The nanobody studied here covers a mostly helical surface of the DNA-binding protein GAH_00148, where hydrophobic side chains lie among glutamines and charged residues, and it extends onto a neighbouring loop.

Target sequence: MDDLEEIRRRKLMELQAQRQKELEELARQEEMARKIQEQKKAILRVILEPEARERLTRIRLAHPEVAEAVENQLIALAQSGRLRSKISDEMLKEILRRAMPQKRETKIIRK

Starting nanobody: QVQLQESGGGVVGPGGSLRLACAFSGRTSGILLIAWFRQTPGEERDFVAAILLGNGITSYGDFVEGRFTITRDNAKNTVNLQMNFLKPEDTADYYCAALRVTRSGQLYFYWGQGTQVTVSS

Co-folded model of the target and the binder:
Amino acid sequence: MDDLEEIRRRKLMELQAQRQKELEELARQEEMARKIQEQKKAILRVILEPEARERLTRIRLAHPEVAEAVENQLIALAQSGRLRSKISDEMLKEILRRAMPQKRETKIIRK
Amino acid sequence: QVQLQESGGGVVGPGGSLRLACAFSGRTSGILLIAWFRQTPGEERDFVAAILLGNGITSYGDFVEGRFTITRDNAKNTVNLQMNFLKPEDTADYYCAALRVTRSGQLYFYWGQGTQVTVSS
Repeated sequence: MDDLEEIRRRKLMELQAQRQKELEELARQEEMARKIQEQKKAILRVILEPEARERLTRIRLAHPEVAEAVENQLIALAQSGRLRSKISDEMLKEILRRAMPQKRETKIIRK
Repeated sequence: QVQLQESGGGVVGPGGSLRLACAFSGRTSGILLIAWFRQTPGEERDFVAAILLGNGITSYGDFVEGRFTITRDNAKNTVNLQMNFLKPEDTADYYCAALRVTRSGQLYFYWGQGTQVTVSS
């Protein structure tokens, strides 16, 4: 019996098992992220007027990090109890104007 | 830690009405909204209606077309869905859901067990 051959076979099986565990964990993480996005979508459906919700969807396609930051701010606003009515498209544009970087000849723009 | 109990489902003819109720209990602090969803077998869940508990702002799915009204009964920790002019396509399992947001901003979504609505000719 070749002891080196048995050791190599055993290590190959261990690597395959480890890869399987890693794939299962990745799938679990993707499912959790999907559920979180569904939850955020439910909140936004209630607090945004339809045109504002559509604008945010378009922004997510072009600037996903800006969309995420704005969504979190809107959820915090709703949680604070300061929201008096649904957020209109005009109000969303103002929120985006303040949240997006702007270039000026004399100023450093922050995120 | 949030418990949801739906009631009010049943069988009704086309054009009829039903009133669903969602009683919520347990750790109710921080519940931002209560929503209704519906599902037919093999389909994705459809958004029906939601209400923000703090200020009463509501939203409805497009298919509702003014036929349903979501309301809150503050005295009983209950959210109701009044469904009028029911159509056969409204046949589904109706689920109540609660969205709780913690002080740290974490989101928790709780589901009830569902109540069946059947609209048959």

The helical part of the site includes target Gln39, Ile43, Val46, Ala78 and Gln79, and the loop runs from Leu83 to Lys86. Numbering is sequential along each chain, with no antibody scheme applied. Mutations are always in the binder, and each variant is compared with the parent, the best design so far. All structures and binding outcomes are computational estimates, and none has been measured.

## Leu52→Asp + Leu99→His

Leu52 in CDR2 rests against target Val46 and Ile47, while Leu99 in CDR3 meets target Ile43. Replacing both is predicted to be damaging. The variant cannot be placed reliably on the target. Polar side chains probably suit these hydrophobic partners poorly, though either mutation could be responsible.

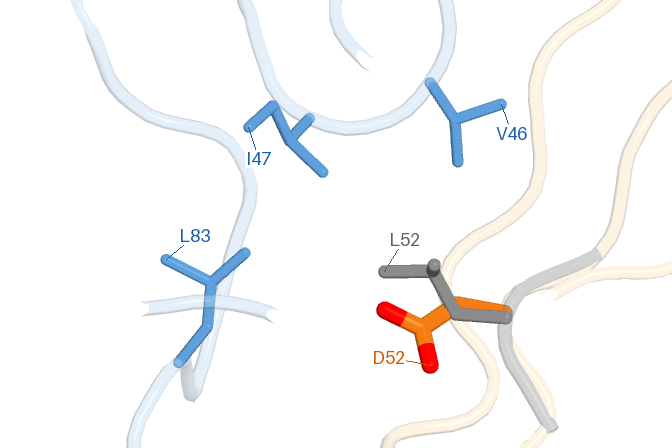
Leu52→Asp laid onto the parent's pose, with the old side chain gray, the new one orange and target Val46, Ile47 and Leu83 blue. Throughout, dashed lines are the polar contacts of just the one model drawn; only those that persist from model to model count as bonds in the text.

## Leu32→Ala

Leu32 in CDR1 bridges target Ile43 and Ala78. With alanine here, predicted affinity decreases. The binding mode becomes uncertain, perhaps because a methyl group cannot span a gap that this parent relies on filling.

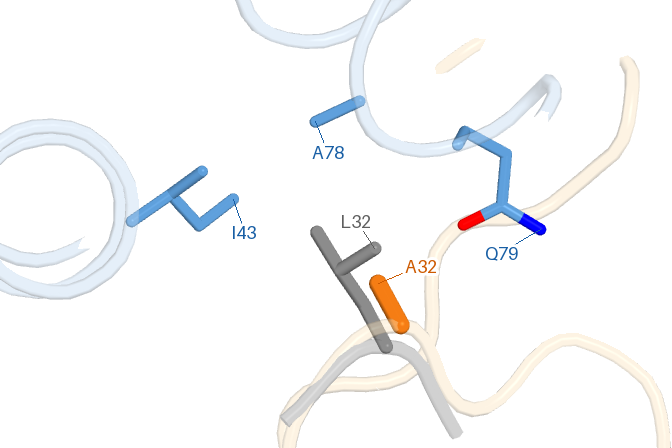
Leu32→Ala with target Ile43, Ala78 and Gln79.

## Leu107→Ile

In CDR3, Leu107 lies along target Gln39 and Lys40. The mutation is predicted to be tolerated, ranking about level with the parent, which is retained. Isoleucine touches the same residues, suggesting that either branching pattern fits here.

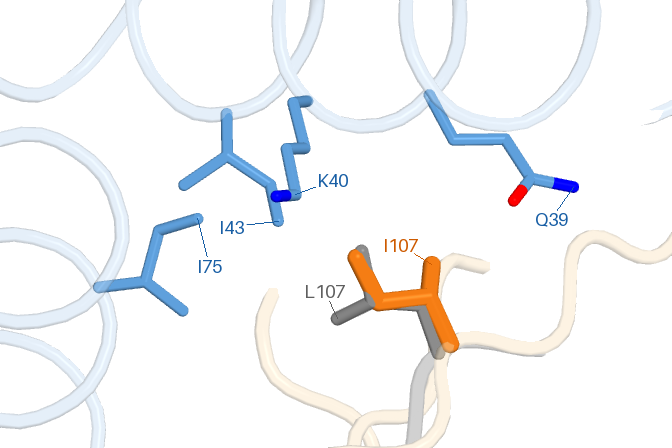
Leu107→Ile with target Gln39, Lys40, Ile43 and Ile75.

## Ile57→Tyr

Ile57 in CDR2 sits against the target loop at Leu83, Ser85 and Lys86. The tyrosine variant ranks lower. No dependable complex emerges, and the rigid ring may be too bulky to lie beside the loop.

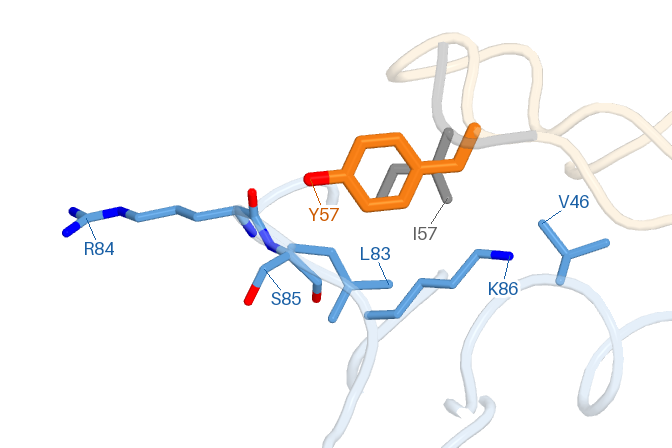
Ile57→Tyr with target Val46 and loop residues Leu83 to Lys86.

## Ile57→Leu + Ala97→Ser

This variant changes the same loop-facing Ile57 along with Ala97, a residue at the base of CDR3 with no steady target contact. Predicted affinity increases greatly, and both mutations enter the parent.

Leu57 touches target Leu83 and Ser85, and Ser97 now reaches target Gln39. Binder Leu33 and Phe37 gain contacts with target Ala42 and Glu38, respectively. In exchange, binder Leu52 leaves target Ile47, and binder Arg45 approaches the similarly charged target Lys35. The nanobody may be seated better along the helix, but neither mutation can be credited alone.

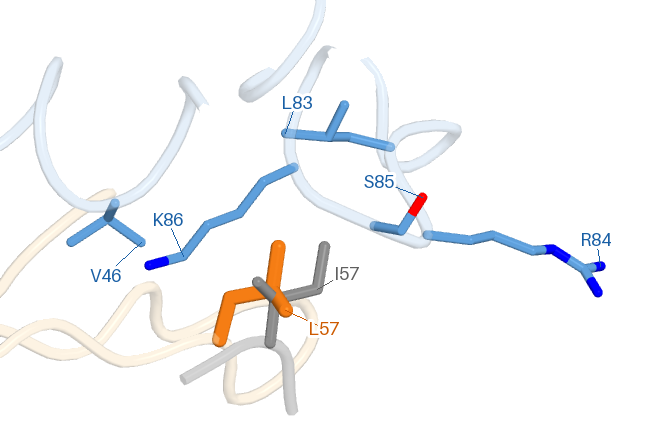
Ile57→Leu with target Val46 and loop residues Leu83 to Lys86.

## Leu99→Phe

Leu99 in CDR3 contacts target Ile43. Phenylalanine is predicted to be damaging, so leucine stays. The ring still meets target Ile43, but binder Leu32 loses that residue, Leu33 loses target Ala42 and Phe37 loses target Glu38. Extra bulk may prop the surfaces apart, preserving one contact at the expense of others.

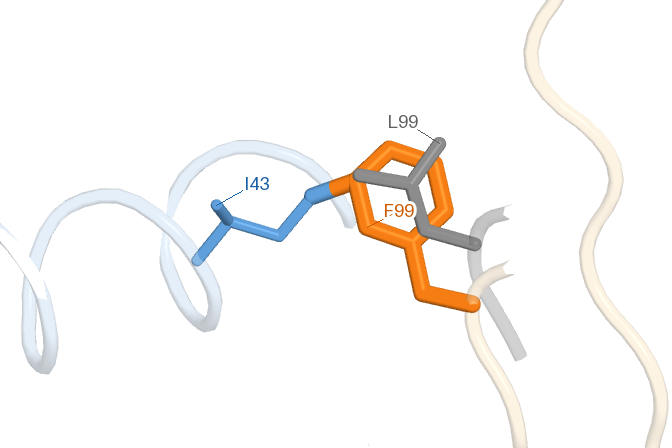
Leu99→Phe with target Ile43.

## Tyr110→Asn

Tyr110, at the end of CDR3, hydrogen-bonds to target Gln39 through its backbone. This variant ranks below the parent. Asn110 makes no lasting target contact. Binder Phe109 gains target Lys35, but Leu33 separates from target Ala42 and Val46, and Leu107 from target Ile75. Since asparagine has the same backbone atoms, the tyrosine ring probably acts indirectly, by holding CDR3 in shape.

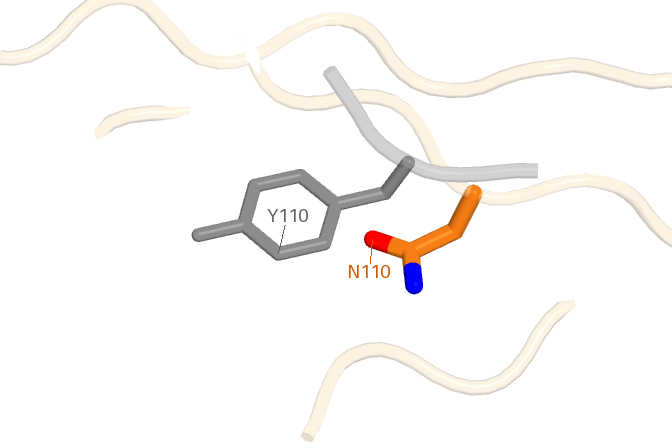
Tyr110→Asn, with no target residue near enough to be drawn.

## Ala50→Arg + Ser59→Leu

Both positions are in CDR2. Ala50 grazes target Ala42 and Val46, while Ser59 lies against target Arg45 and Val46 and hydrogen-bonds to the backbone of the former. Predicted affinity decreases sharply. The model finds no convincing placement. Both replacements are larger, and one adds positive charge near a target arginine, so crowding or repulsion could be at work.

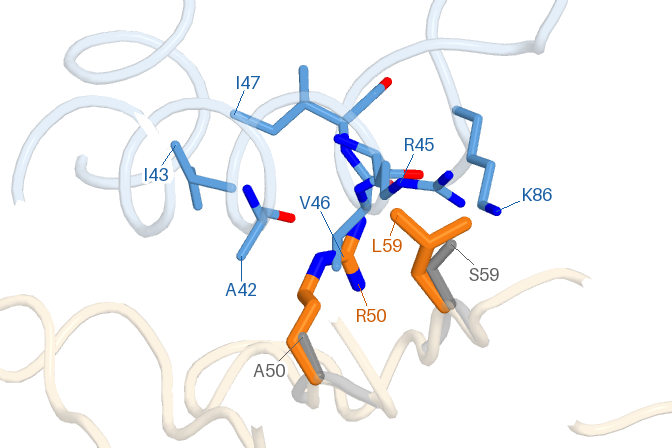
Ala50→Arg + Ser59→Leu laid onto the parent's pose, with target Ala42, Ile43, Arg45, Val46, Ile47 and Lys86.

## Ser59→Trp

Here Ser59 changes alone, at its position beside target Arg45 and Val46. Tryptophan is predicted to be severely damaging. Again the complex is poorly defined. Together with the leucine-containing variant, this suggests that there is little room where CDR2 meets the helix.

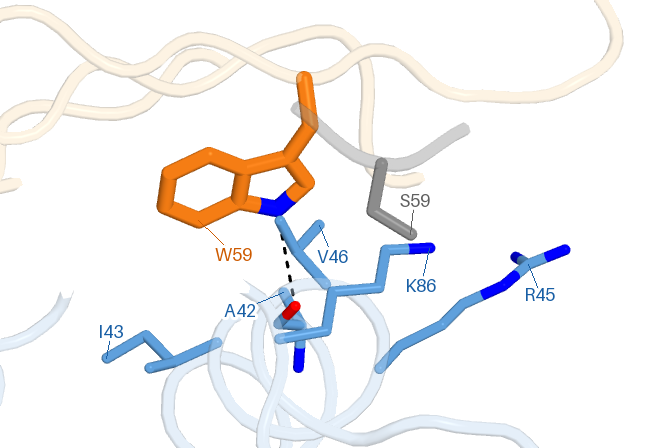
Ser59→Trp with target Ala42, Ile43, Arg45, Val46 and Lys86.

## Leu33→Phe

Leu33 in CDR1 covers a hydrophobic patch formed by target Ala42, Ile43 and Val46. The mutation is predicted to be advantageous and is carried forward.

Phe33 keeps the same partners, and its broad ring probably covers them more fully. Binder Leu32 lets go of target Ile43. Farther away, the binder's framework Arg45 forms a salt bridge with target Glu31 and leans on Lys35, although it also nears the positive charge of target Arg34.

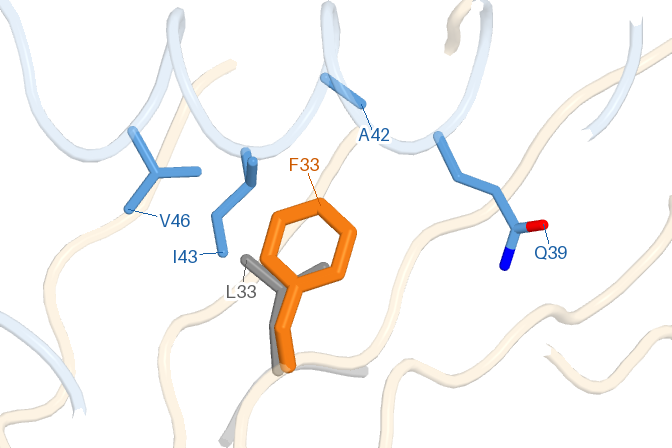
Leu33→Phe with target Gln39, Ala42, Ile43 and Val46.

## Leu32→Thr + Phe109→Gln

Leu32 now touches target Ala78 and Gln79, and Phe109 in CDR3 spreads over target Ile36, Gln39 and Lys40. The double variant ranks far lower.

Thr32 only brushes target Gln79. Gln109 trades target Ile36 and Lys40 for Lys35, bonding to its backbone. Binder Ser97 gains a hydrogen bond to target Gln39, but binder Arg45 loses its salt bridge. The new polar contacts apparently do not repay what is lost, though the cost cannot be divided between the mutations.

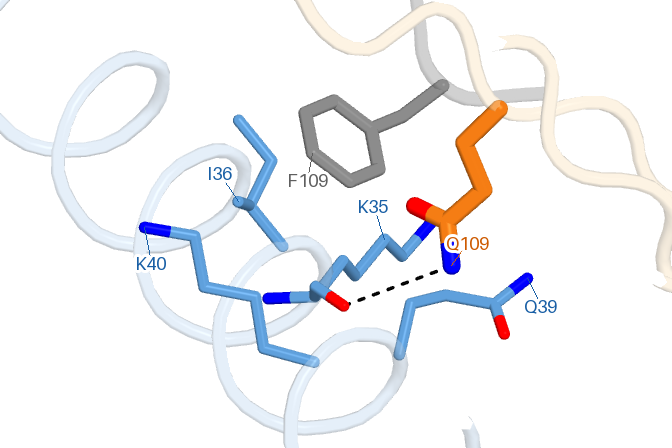
Phe109→Gln with target Lys35, Ile36, Gln39 and Lys40.

## Phe33→Val

Phe33 spans target Ala42, Ile43 and Val46. With valine, predicted affinity decreases steeply. The shorter side chain reaches only target Ile43, and the salt bridge from binder Arg45 to target Glu31 disappears. Valine, leucine and phenylalanine are all hydrophobic, so their differences here likely reflect how much of the patch each can cover.

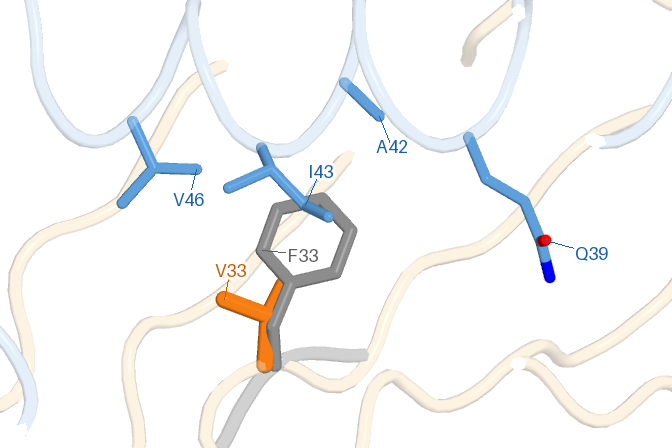
Phe33→Val with target Gln39, Ala42, Ile43 and Val46.

## Leu32→Gly

This mutation removes the CDR1 side chain that touches target Ala78 and Gln79. It is predicted to be tolerated, with no clear gain, and the parent keeps leucine.

Gly32 has little contact with the target. Target Gln79 gains a hydrogen bond with the backbone of binder Gly30 while losing those with binder Val101 and Thr102. Glycine's flexibility may allow this exchange. The earlier alanine was tested when Leu32 still reached target Ile43, so the role of this position may depend on the parent.

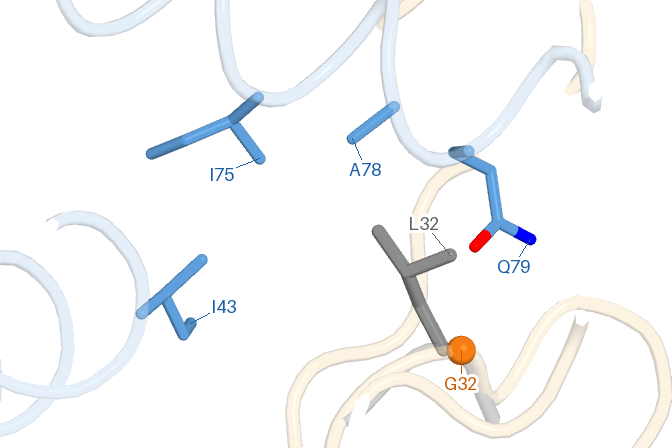
Leu32→Gly with target Ile43, Ile75, Ala78 and Gln79.

## Tyr110→Leu

In the current parent, Tyr110 of CDR3 makes only glancing contact with target Gln39. Leucine is predicted to be highly damaging. No trustworthy pose is obtained, which the slight direct contact does not explain. With both a polar and an aliphatic replacement ranking lower, a structural role for the tyrosine becomes more plausible.

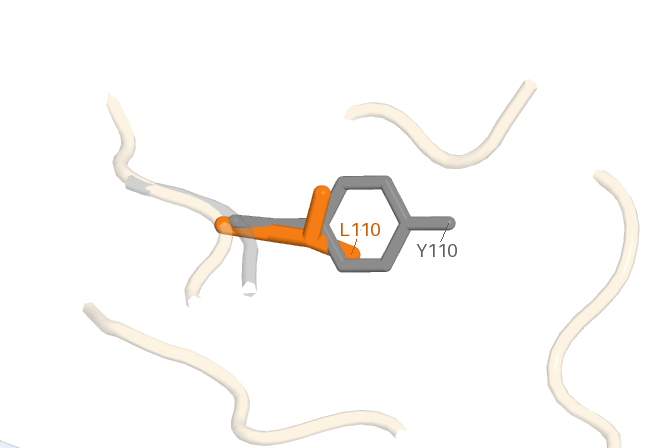
Tyr110→Leu laid onto the parent's pose, with no target residue close enough to show.

## Leu99→Phe + Phe109→Trp

Two CDR3 residues grow: Leu99, which now just skims target Ile43, and Phe109, which covers target Ile36, Gln39 and Lys40. The result ranks far below the parent.

The nanobody shifts on the target. Phe99 meets target Gln39 and Ile43, and Trp109 meets target Gln39 and Ala42. New contacts appear, including a hydrogen bond from binder Ser59 to target Lys86, but binder Phe37 leaves target Glu38 and Gln39, and the salt bridge to target Glu31 breaks. The larger rings may displace the framework. Because Leu99→Phe was unfavorable alone in an earlier parent, tryptophan's share is unclear.

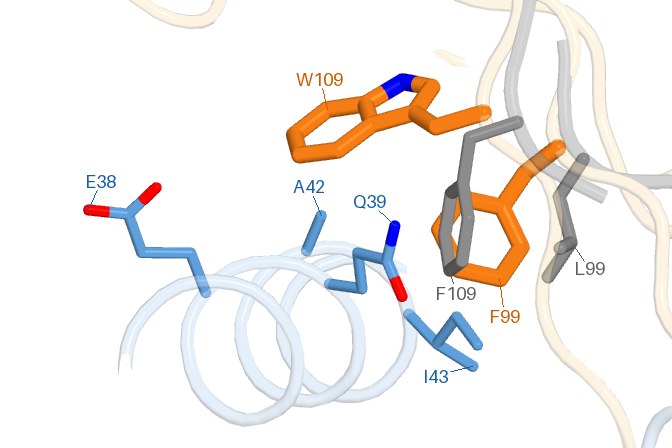
Leu99→Phe + Phe109→Trp, with the old binder laid onto the new pose beside target Glu38, Gln39, Ala42 and Ile43.

## Leu32→Ile

Leu32, beside target Ala78 and Gln79, is exchanged for its isomer. Predicted affinity increases, and this variant becomes the parent.

Ile32 retains only target Gln79, and binder Ser59 loses its hydrogen bond to the backbone of target Arg45, so the contacts do not account for the gain. Isoleucine may favor a useful CDR1 conformation, but the neutral result with glycine argues against any simple size rule.

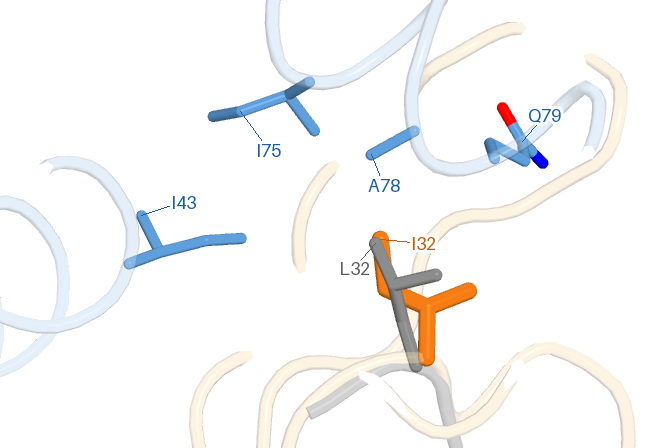
Leu32→Ile with target Ile43, Ile75, Ala78 and Gln79.

## Asn55→Gly + Leu57→Thr

In CDR2, Asn55 hydrogen-bonds to the backbone of target Leu83, and Leu57 lies across target Leu83, Ser85 and Lys86. The pair is predicted to be strongly damaging and is not kept. The variant has no well-defined position on the target. Removing the amide and shrinking the hydrophobic side chain probably loosens the hold on the loop, although their separate effects are unknown.

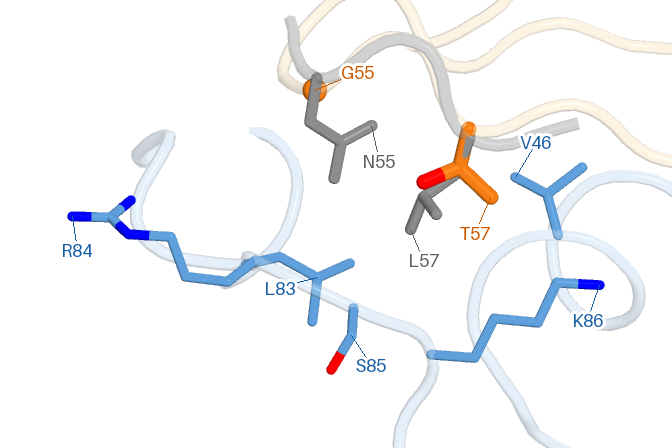
Asn55→Gly + Leu57→Thr laid onto the parent's pose, with target Val46 and Leu83 to Lys86.

## What the predictions favor

The best design carries Leu32→Ile + Leu33→Phe + Ile57→Leu + Ala97→Ser. It ranks far higher than the starting nanobody, and its interface is predicted with confidence.

Final nanobody: QVQLQESGGGVVGPGGSLRLACAFSGRTSGIIFIAWFRQTPGEERDFVAAILLGNGLTSYGDFVEGRFTITRDNAKNTVNLQMNFLKPEDTADYYCSALRVTRSGQLYFYWGQGTQVTVSS

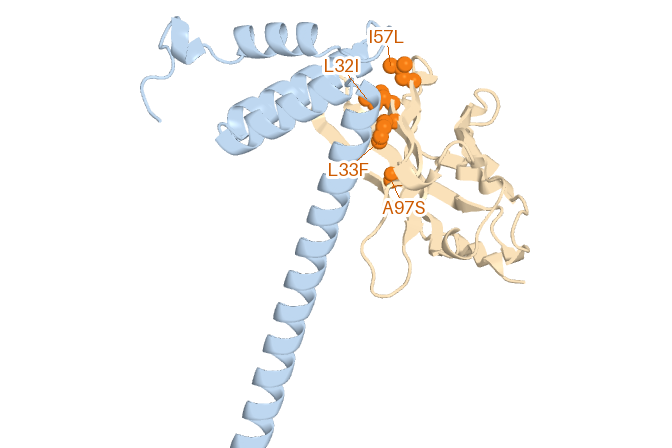
The final complex, with the target pale blue, the binder pale orange and the side chains that differ from the start as orange spheres.

At the centre, the predictions favor a broad hydrophobic side chain over target Ala42, Ile43 and Val46, with binder Phe33 the best of those tried. Nearby binder positions appear to need less bulk: serine at 59, leucine at 99 and, less certainly, alanine at 50. At the target loop, the favored arrangement has binder Leu57 against the surface and Asn55 bonded to the backbone of target Leu83.

Target Gln39 is surrounded by binder Phe37, Ser97, Phe109 and Trp111, and bonds to the backbones of binder Ala98 and Tyr110. Target Gln79 meets binder Ile32, the preferred residue at that position, and the backbones of binder Val101 and Thr102. Binder Arg45 adds modelled salt bridges to target Glu31 and Glu38, though that position was never varied.

The predictions favor keeping Phe109 and Tyr110 in the binder, and they accept leucine or isoleucine at 107. They disfavor large rings at binder positions 57, 59 and 99, a short side chain at 33, and combinations that put polar residues in place of hydrophobic contacts.